Target, a DUF7793 domain-containing protein from a Flavobacteriales bacterium: MSHAFTYQAPYGTFHFSEGLLTVELAEDLIVDLPLMQRVSAQRLELLGDREVAELIVIPRAHLLLDRAALTWMAQASSLSGVHHRAIVVPAHLLVWRDRLYQMISRLRPNVRVFRNRRVAKAWLQDRAGTFTPRTAERTEASLEMGVEVSG

Starting design, a 79-residue minibinder: QYEYDTPEEQRRADRHLARRSLRVMARMSAETLGEPPDPVTEEQIEQYARTLAGFDAEDRARMRRLVEKGERRLGIPPQ

Modelled complex:
Amino acid sequence: MSHAFTYQAPYGTFHFSEGLLTVELAEDLIVDLPLMQRVSAQRLELLGDREVAELIVIPRAHLLLDRAALTWMAQASSLSGVHHRAIVVPAHLLVWRDRLYQMISRLRPNVRVFRNRRVAKAWLQDRAGTFTPRTAERTEASLEMGVEVSG
Amino acid sequence: QYEYDTPEEQRRADRHLARRSLRVMARMSAETLGEPPDPVTEEQIEQYARTLAGFDAEDRARMRRLVEKGERRLGIPPQ
Repeated sequence: MSHAFTYQAPYGTFHFSEGLLTVELAEDLIVDLPLMQRVSAQRLELLGDREVAELIVIPRAHLLLDRAALTWMAQASSLSGVHHRAIVVPAHLLVWRDRLYQMISRLRPNVRVFRNRRVAKAWLQDRAGTFTPRTAERTEASLEMGVEVSG
Repeated sequence: QYEYDTPEEQRRADRHLARRSLRVMARMSAETLGEPPDPVTEEQIEQYARTLAGFDAEDRARMRRLVEKGERRLGIPPQ
């Protein structure tokens, strides 16, 4: 209770509990670089130097997404205070997903793109619960759970 | 609420809006990154248009306004 909060902004809702920050972006937005930089700045104002896992949820409808904004979210300058970041991208915006996923995975293994919010949250919780410098374990990428070959 | 007389006309309009949306997104990225814009393929347009087909007329109008906002930001004349 004393460690949890919700903060509402016009562009989205920030919810923090037990080391996990969830940012749910508002609908009817152009998600561009300045917006995501504002989200990062707001996180730092709310949490200071506190290390968190971050879940960014991009809503399904009425949204334009700048690929540069997502790319920036994989860069070190956006990750101060964030030990792992999961980004949930709606299926209809996945026209860049394979390309963007490959690029992000090569640059930052602690940043991943998901289509499913529940899977993204599970990935973050697994990483937050198992991180230790001495006994860090390699875990299969959760994005590949349930991969199915189609005709 | 239908905006057009036939389902075929609505599908064509959805593909047009999808193409505009994808163009805006590709050009925003290109300007931010200083790169040529990503190609917009017919497969991508059809995938996006399928999502728009699930919108009602009010939702399509909201998306159209957002695309127009993006076009203005990029200096693209409205279609």

The target site combined nonpolar side chains (Ile30, Leu64, Leu65, Leu93, Val95, Trp96) with acidic ones (Asp28, Asp32, Asp66), alongside His62, His92 and Arg67. The binder's first helix laid Met25 against the leucines and Trp96, its second met His92 and Val95, and its third crossed His62 and the stretch from Asp28 to Asp32. All complexes described here were computed models, and every binding outcome is a prediction drawn from them.

The first variant was Leu33→Ile + Arg62→Tyr. Leu33, in helix 1, had rested on target Ala68, while Arg62, in helix 3, had paired with target Asp28 and lain against His62. The calculation strongly disfavored it and produced no reliable pose. Losing the salt bridge may have mattered, as may placing a β-branched residue in a helix.

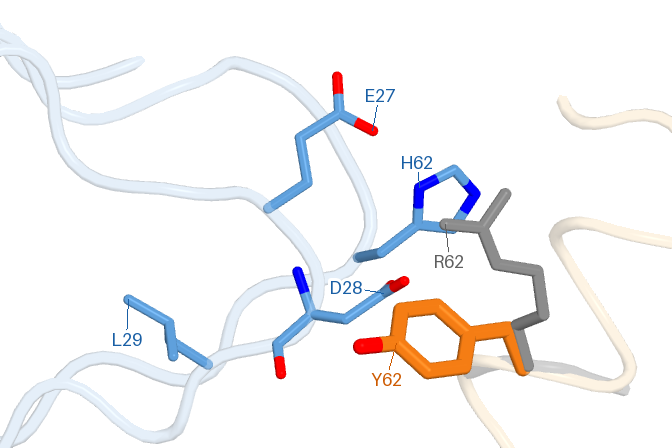
Arg62→Tyr is overlaid on the earlier pose near target Asp28 and His62, with the old side chain gray, the new one orange and target residues blue. Only one of the repeated predictions is pictured each time, with dashes for its possible hydrogen bonds; the text follows the consensus of the predictions, so the two can differ.

Met28→Phe + Ser29→Thr + Phe55→Tyr + Met63→Phe was also made from the starting design. Met28 had touched target Ile30 and Asp66, and Ser29 had hydrogen-bonded to target Asp66 and the Arg67 backbone. Phe55 and Met63 had met target Ala61 and His62, respectively. The predicted loss was large, and the binder's placement became uncertain. Every swap added bulk, so crowding was a plausible cause.

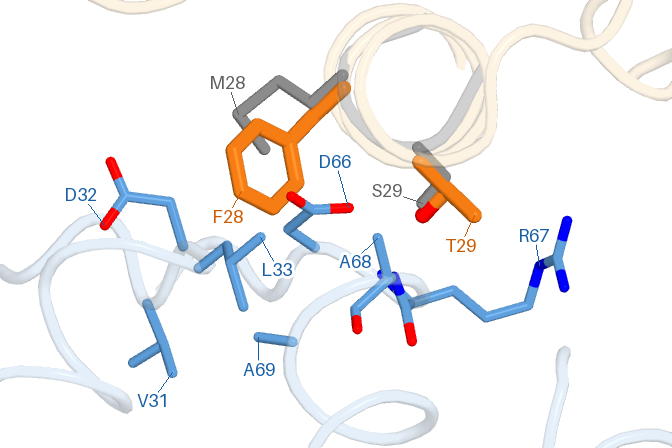
Met28→Phe + Ser29→Thr is overlaid on the earlier pose near target Asp66, Arg67 and Ala68.

Met28→Leu + Thr51→Gln changed the same methionine and a helix 2 threonine that lay on target His92. The modelled interaction got stronger, and this became the baseline, the design on which further swaps were made. Gln51 reached target Ala91 as well as His92, whereas Leu28 only grazed its partners and binder Arg73 stopped leaning on target Ile30. Glutamine's longer reach may have outweighed those losses.

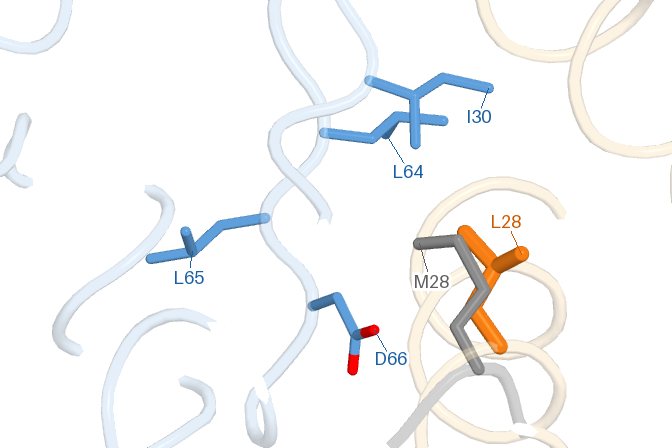
Met28→Leu is shown beside target Ile30, Leu64 and Asp66.

Next came Leu28→Met + Gln44→Tyr + Met63→Gln + Lys69→Arg. In the baseline, Gln44 lay on target Trp96 and Met63 on target His62, while Leu28 skimmed target Ile30 and Asp66, and Lys69 target Asp28 and Ile30. The calculation favored the set, and it was carried forward. Met28 regained its packing, Tyr44 sat against Trp96, Gln63 made only light contact, and Arg69 hydrogen-bonded to the Asp28 backbone. Binder Asp38 lost a salt bridge to target Arg97, and Gln51 left target Ala91. Aromatic packing, the flexible methionine or the new hydrogen bond could each have helped.

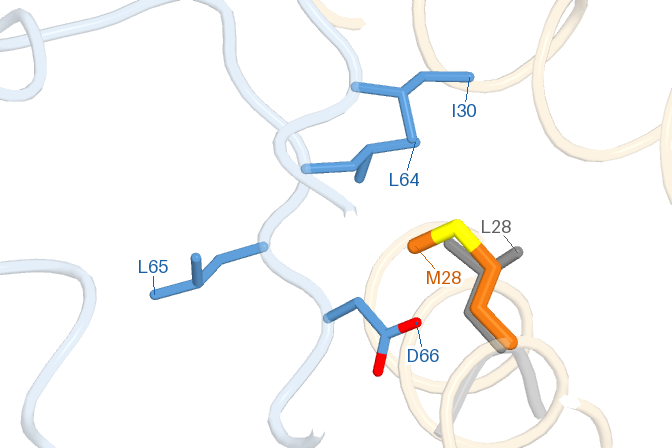
Leu28→Met is shown with target Ile30, Leu64 and Asp66.

Asp56→Thr + Leu66→Val altered a loop residue with no lasting target contact and a helix 3 leucine lying across target Asp28, Leu29, Ile30, Leu63 and Leu64. The result was a predicted gain and a new baseline. Val66 kept only Asp28, Leu63 and Leu64, but binder Gln63 gained a hydrogen bond to the backbone of target His62. The smaller side chain perhaps let the helix settle differently, though the loop swap may have contributed.

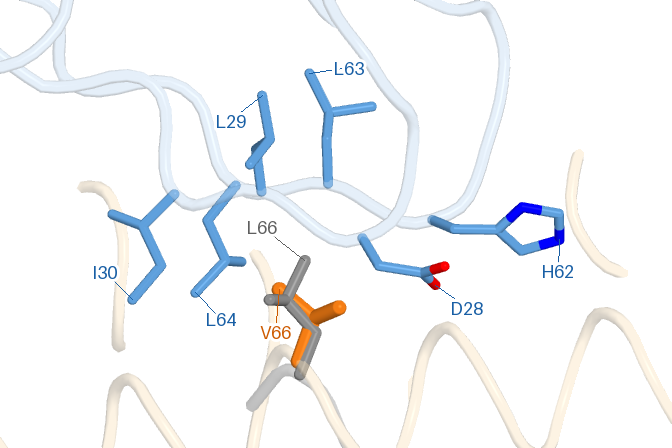
Leu66→Val is shown among target Asp28, Ile30, Leu63 and Leu64.

In Val24→Glu + Glu35→Arg + Arg69→Asn, the outgoing residues had respectively covered target Leu64, paired with Arg67 and bonded to the Asp28 backbone. The modelled interaction became much weaker, with no dependable pose. Likely liabilities were a carboxylate against leucine, a positive charge facing arginine, and an asparagine too short to reach the backbone.

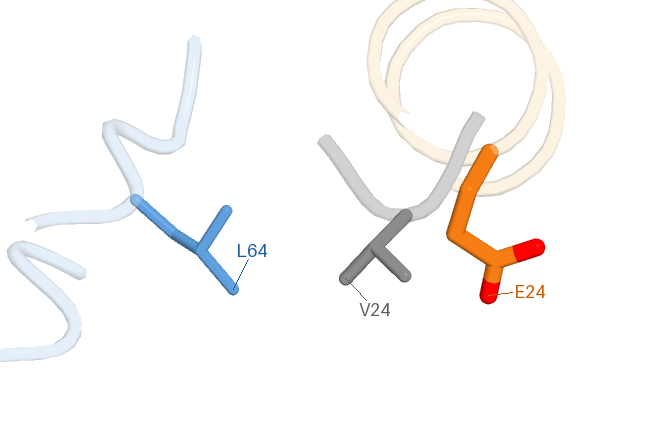
Val24→Glu is overlaid on the earlier pose beside target Leu64.

Arg23→Glu + Gln51→Thr + Phe55→Gln followed. Arg23 had no regular partner, Gln51 touched target His92, and Phe55 touched target Ala61. This variant was favored by the calculation and became the baseline. Glu23 stayed clear of the target, Thr51 kept His92, Gln55 only brushed Ala61, and binder Tyr48 lost target Leu93. These contacts did not explain the gain, but glutamine at 51 was evidently dispensable here.

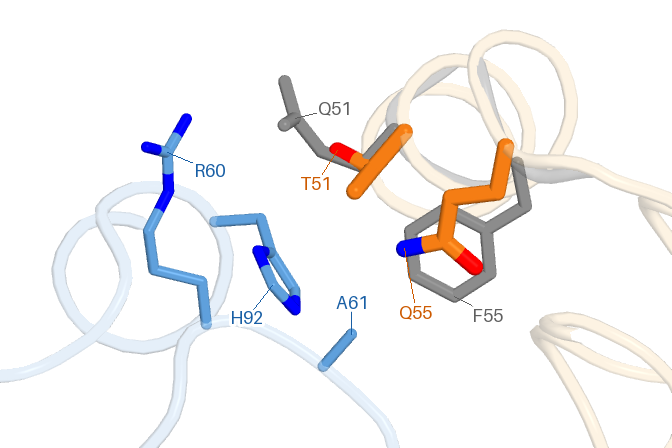
Gln51→Thr + Phe55→Gln is shown with target Arg60, Ala61 and His92.

Val24→Ser + Arg69→Leu + Gly70→Ala + Arg73→Lys fell mostly on helix 3. Val24 had covered target Leu64, and Arg69 had bonded to target Asp28. Gly70 had skimmed target Ile30 and Leu64, and Arg73 had lain on Ile30 while pairing with target Asp32. A large predicted loss followed, without a trustworthy pose. Leucine's side chain cannot hydrogen-bond and serine offers little nonpolar surface, so several contacts may have suffered together.

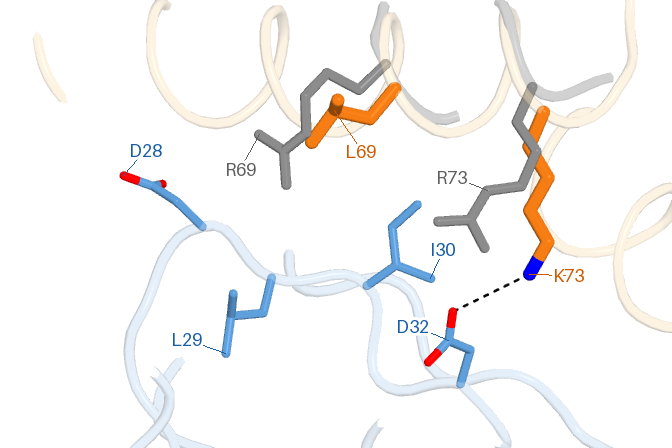
Arg73→Lys + Arg69→Leu is shown near target Asp28, Ile30 and Asp32.

Thr32→Ser + Asp59→Glu changed two hydrogen-bonding residues. Thr32, in helix 1, had bonded to target Asp66 and touched Ala68, and Asp59, in helix 3, had bonded to and rested on target His62. The prediction was essentially unchanged, so the baseline stayed. Ser32 kept its bond but lost Ala68, and Glu59 kept only the packing. Binder Ser29 regained hydrogen bonds to target Asp66 and the Arg67 backbone, possibly compensating.

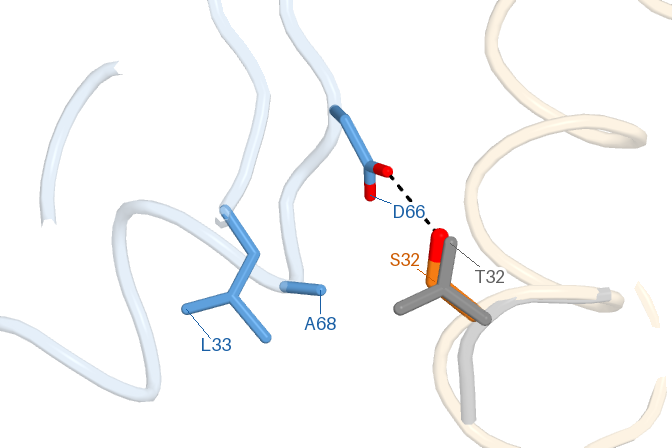
Thr32→Ser is shown beside target Leu33, Asp66 and Ala68.

Thr32→Ser + Asp59→Glu + Ala61→Arg repeated that pair and added a helix 3 position with no steady partner. The calculation again rated it level with the baseline, which was retained. Ser32 and Glu59 behaved as before, and Arg61 found no lasting contact, suggesting that its charge mattered little. Elsewhere, binder Tyr48 regained target Leu93, and binder Asp38 stopped packing against target Arg67.

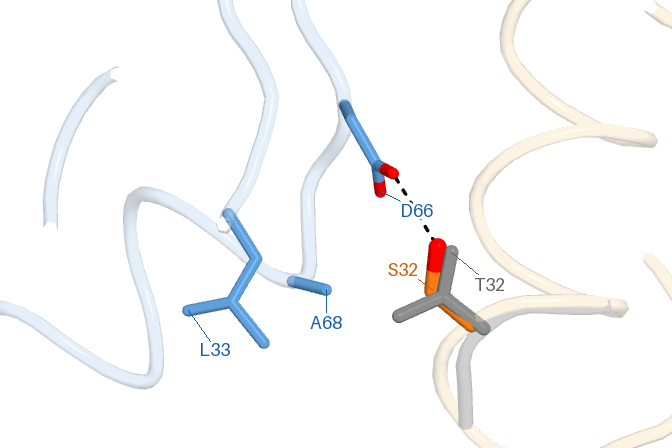
Thr32→Ser in this variant is shown with target Leu33, Asp66 and Ala68.

Glu35→Val + Arg62→Ala + Val66→Ala + Arg73→Asp involved the salt bridges from Glu35 to target Arg67, Arg62 to target Glu27 and Asp28, and Arg73 to target Asp32. Val66 had sat on target Asp28, Leu63 and Leu64. The calculation heavily disfavored the variant and could not place it reliably. Removing complementary charges and setting an acid beside Asp32 probably hurt, and alanine may have underfilled position 66.

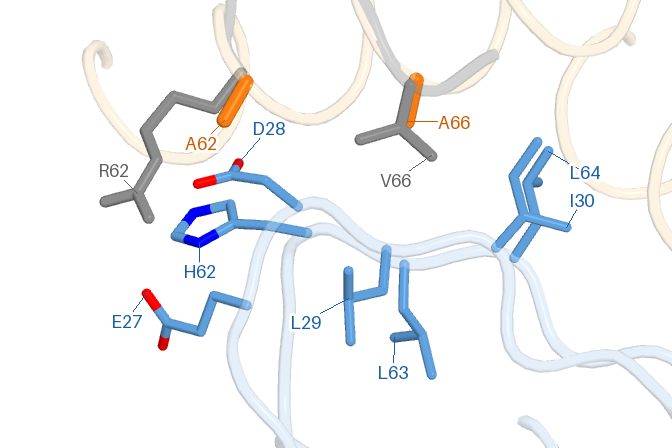
Val66→Ala + Arg62→Ala is overlaid on the earlier pose near target Glu27, Asp28, His62 and Leu64.

Glu31→Arg + Asp59→Glu combined a helix 1 position lacking stable target contact with the aspartate bonded to target His62. The modelled interaction held about steady, and neither swap was kept. Arg31 remained unengaged, while Glu59 lay on His62 and hydrogen-bonded to it through its own backbone. Either acid seemed tolerable there.

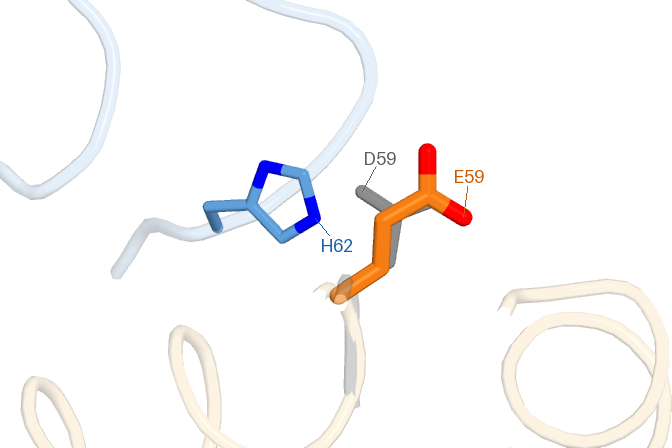
Asp59→Glu is shown against target His62.

Asp59→Glu + Glu71→Met paired the same swap beside target His62 with one at a helix 3 residue that had no persistent partner. This brought a predicted loss. Glu59 made the same contacts as in the preceding variant, Met71 stayed off the interface, and binder Tyr48 picked up target Leu93. The contacts offered no explanation, although the neutral results of other Glu59 variants cast suspicion on Met71.

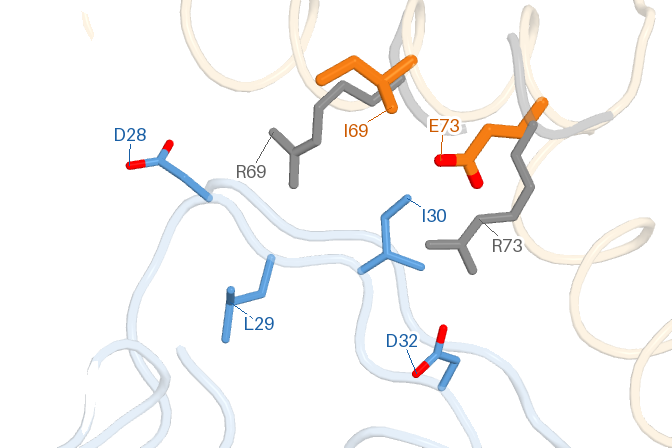
Arg73→Glu + Arg69→Ile is overlaid on the earlier pose near target Asp28, Ile30 and Asp32.

That pair of arginine swaps belonged to Ser21→Thr + Tyr44→Leu + Arg69→Ile + Arg73→Glu, made from the same baseline just before the Met71 variant. Ser21 had grazed target Leu64, Tyr44 had covered target Val95 and Trp96, and the arginines had engaged target Asp28, Ile30 and Asp32. The modelled interaction was far weaker, and no clear pose emerged. Repulsion from Asp32, a lost backbone hydrogen bond and the missing aromatic ring were all plausible causes.

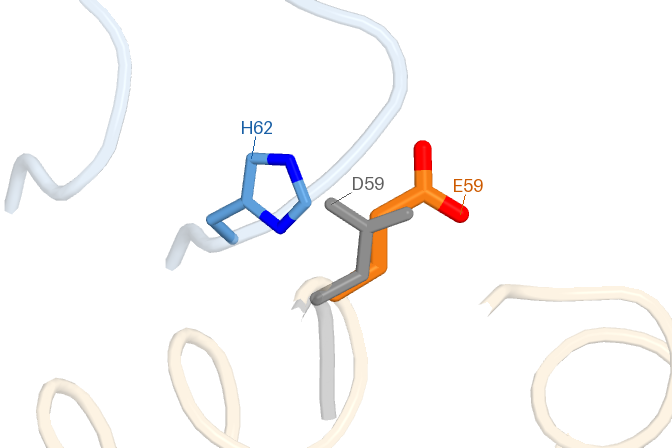
Asp59→Glu in the Met71 variant is shown against target His62.

Leu22→Thr + Ser29→Tyr + Asp59→His + Val66→Gly replaced residues touching, in turn, target Trp96, Arg67, His62 and the patch around Leu63. It was strongly disfavored by the calculation, leaving the pose unresolved. Tyrosine may have been too large beside Arg67, while glycine removes packing surface and tends to destabilize helices.

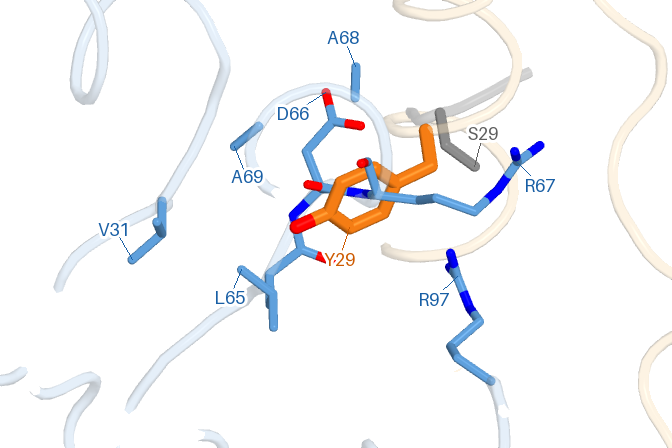
Ser29→Tyr is overlaid on the earlier pose near target Asp66, Arg67 and Ala68.

In Ser21→Leu + Leu33→Met + Asp59→Lys + Arg62→Asn, Ser21 had brushed target Leu64 and Leu33 had met target Ala68. Asp59 and Arg62 had both contacted target His62, with Arg62 also bridging to target Glu27 and Asp28. The predicted loss was large, with no convincing placement. Disrupting the polar contacts around His62 was a reasonable explanation, though the helix 1 swaps could not be excluded.

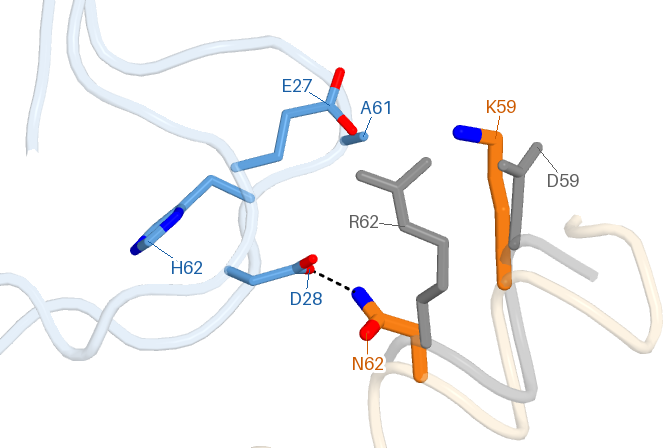
Arg62→Asn + Asp59→Lys is shown near target Glu27, Asp28 and His62.

The best design was the baseline reached with Arg23→Glu + Gln51→Thr + Phe55→Gln: QYEYDTPEEQRRADRHLARRSLEVMARMSAETLGEPPDPVTEEYIEQYARTLAGQTAEDRARQRRVVERGERRLGIPPQ

The calculation favored it by a wide margin over the start and modelled its interface with confidence. Positions 28 and 51 had reverted, leaving a net change of Arg23→Glu + Gln44→Tyr + Phe55→Gln + Asp56→Thr + Met63→Gln + Leu66→Val + Lys69→Arg.

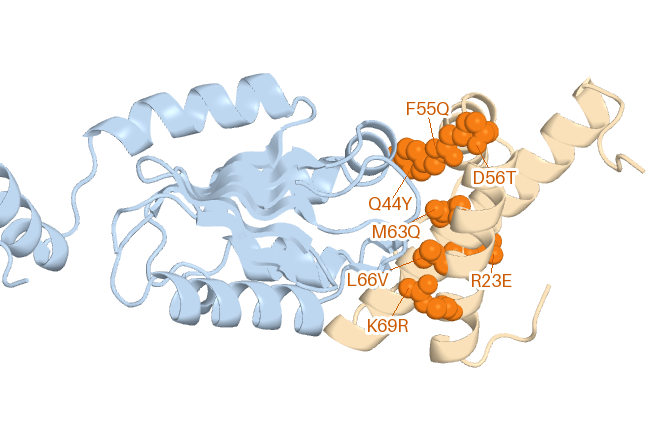
The whole final complex is shown with the target pale blue, the binder pale orange and side chains that differ from the start as orange spheres.

The predictions favored a nonpolar center, with binder Leu22, Val24, Met25 and Met28 covering the target's Ile30, Leu64, Leu65, Leu93 and Trp96. Beside it, they favored designs with Tyr44 against target Val95 and Trp96, and a compact Val66 against target Leu63 and Leu64. Around this they favored complementary charges: Glu35 and Asp38 facing target Arg67, Arg62 facing target Glu27 and Asp28, and Arg73 facing target Asp32. Long polar side chains at 63 and 69 hydrogen-bonded to the target backbone, while a hydroxyl at 32 met target Asp66 and an acid at 59 met target His62. They disfavored variants that removed or reversed those salt bridges, gave up Arg69, made position 24 polar, put aromatic bulk at 28 or 29, or shrank 66 below valine. Because swaps always came in groups, these predicted preferences were firmer for the combinations than for any single residue.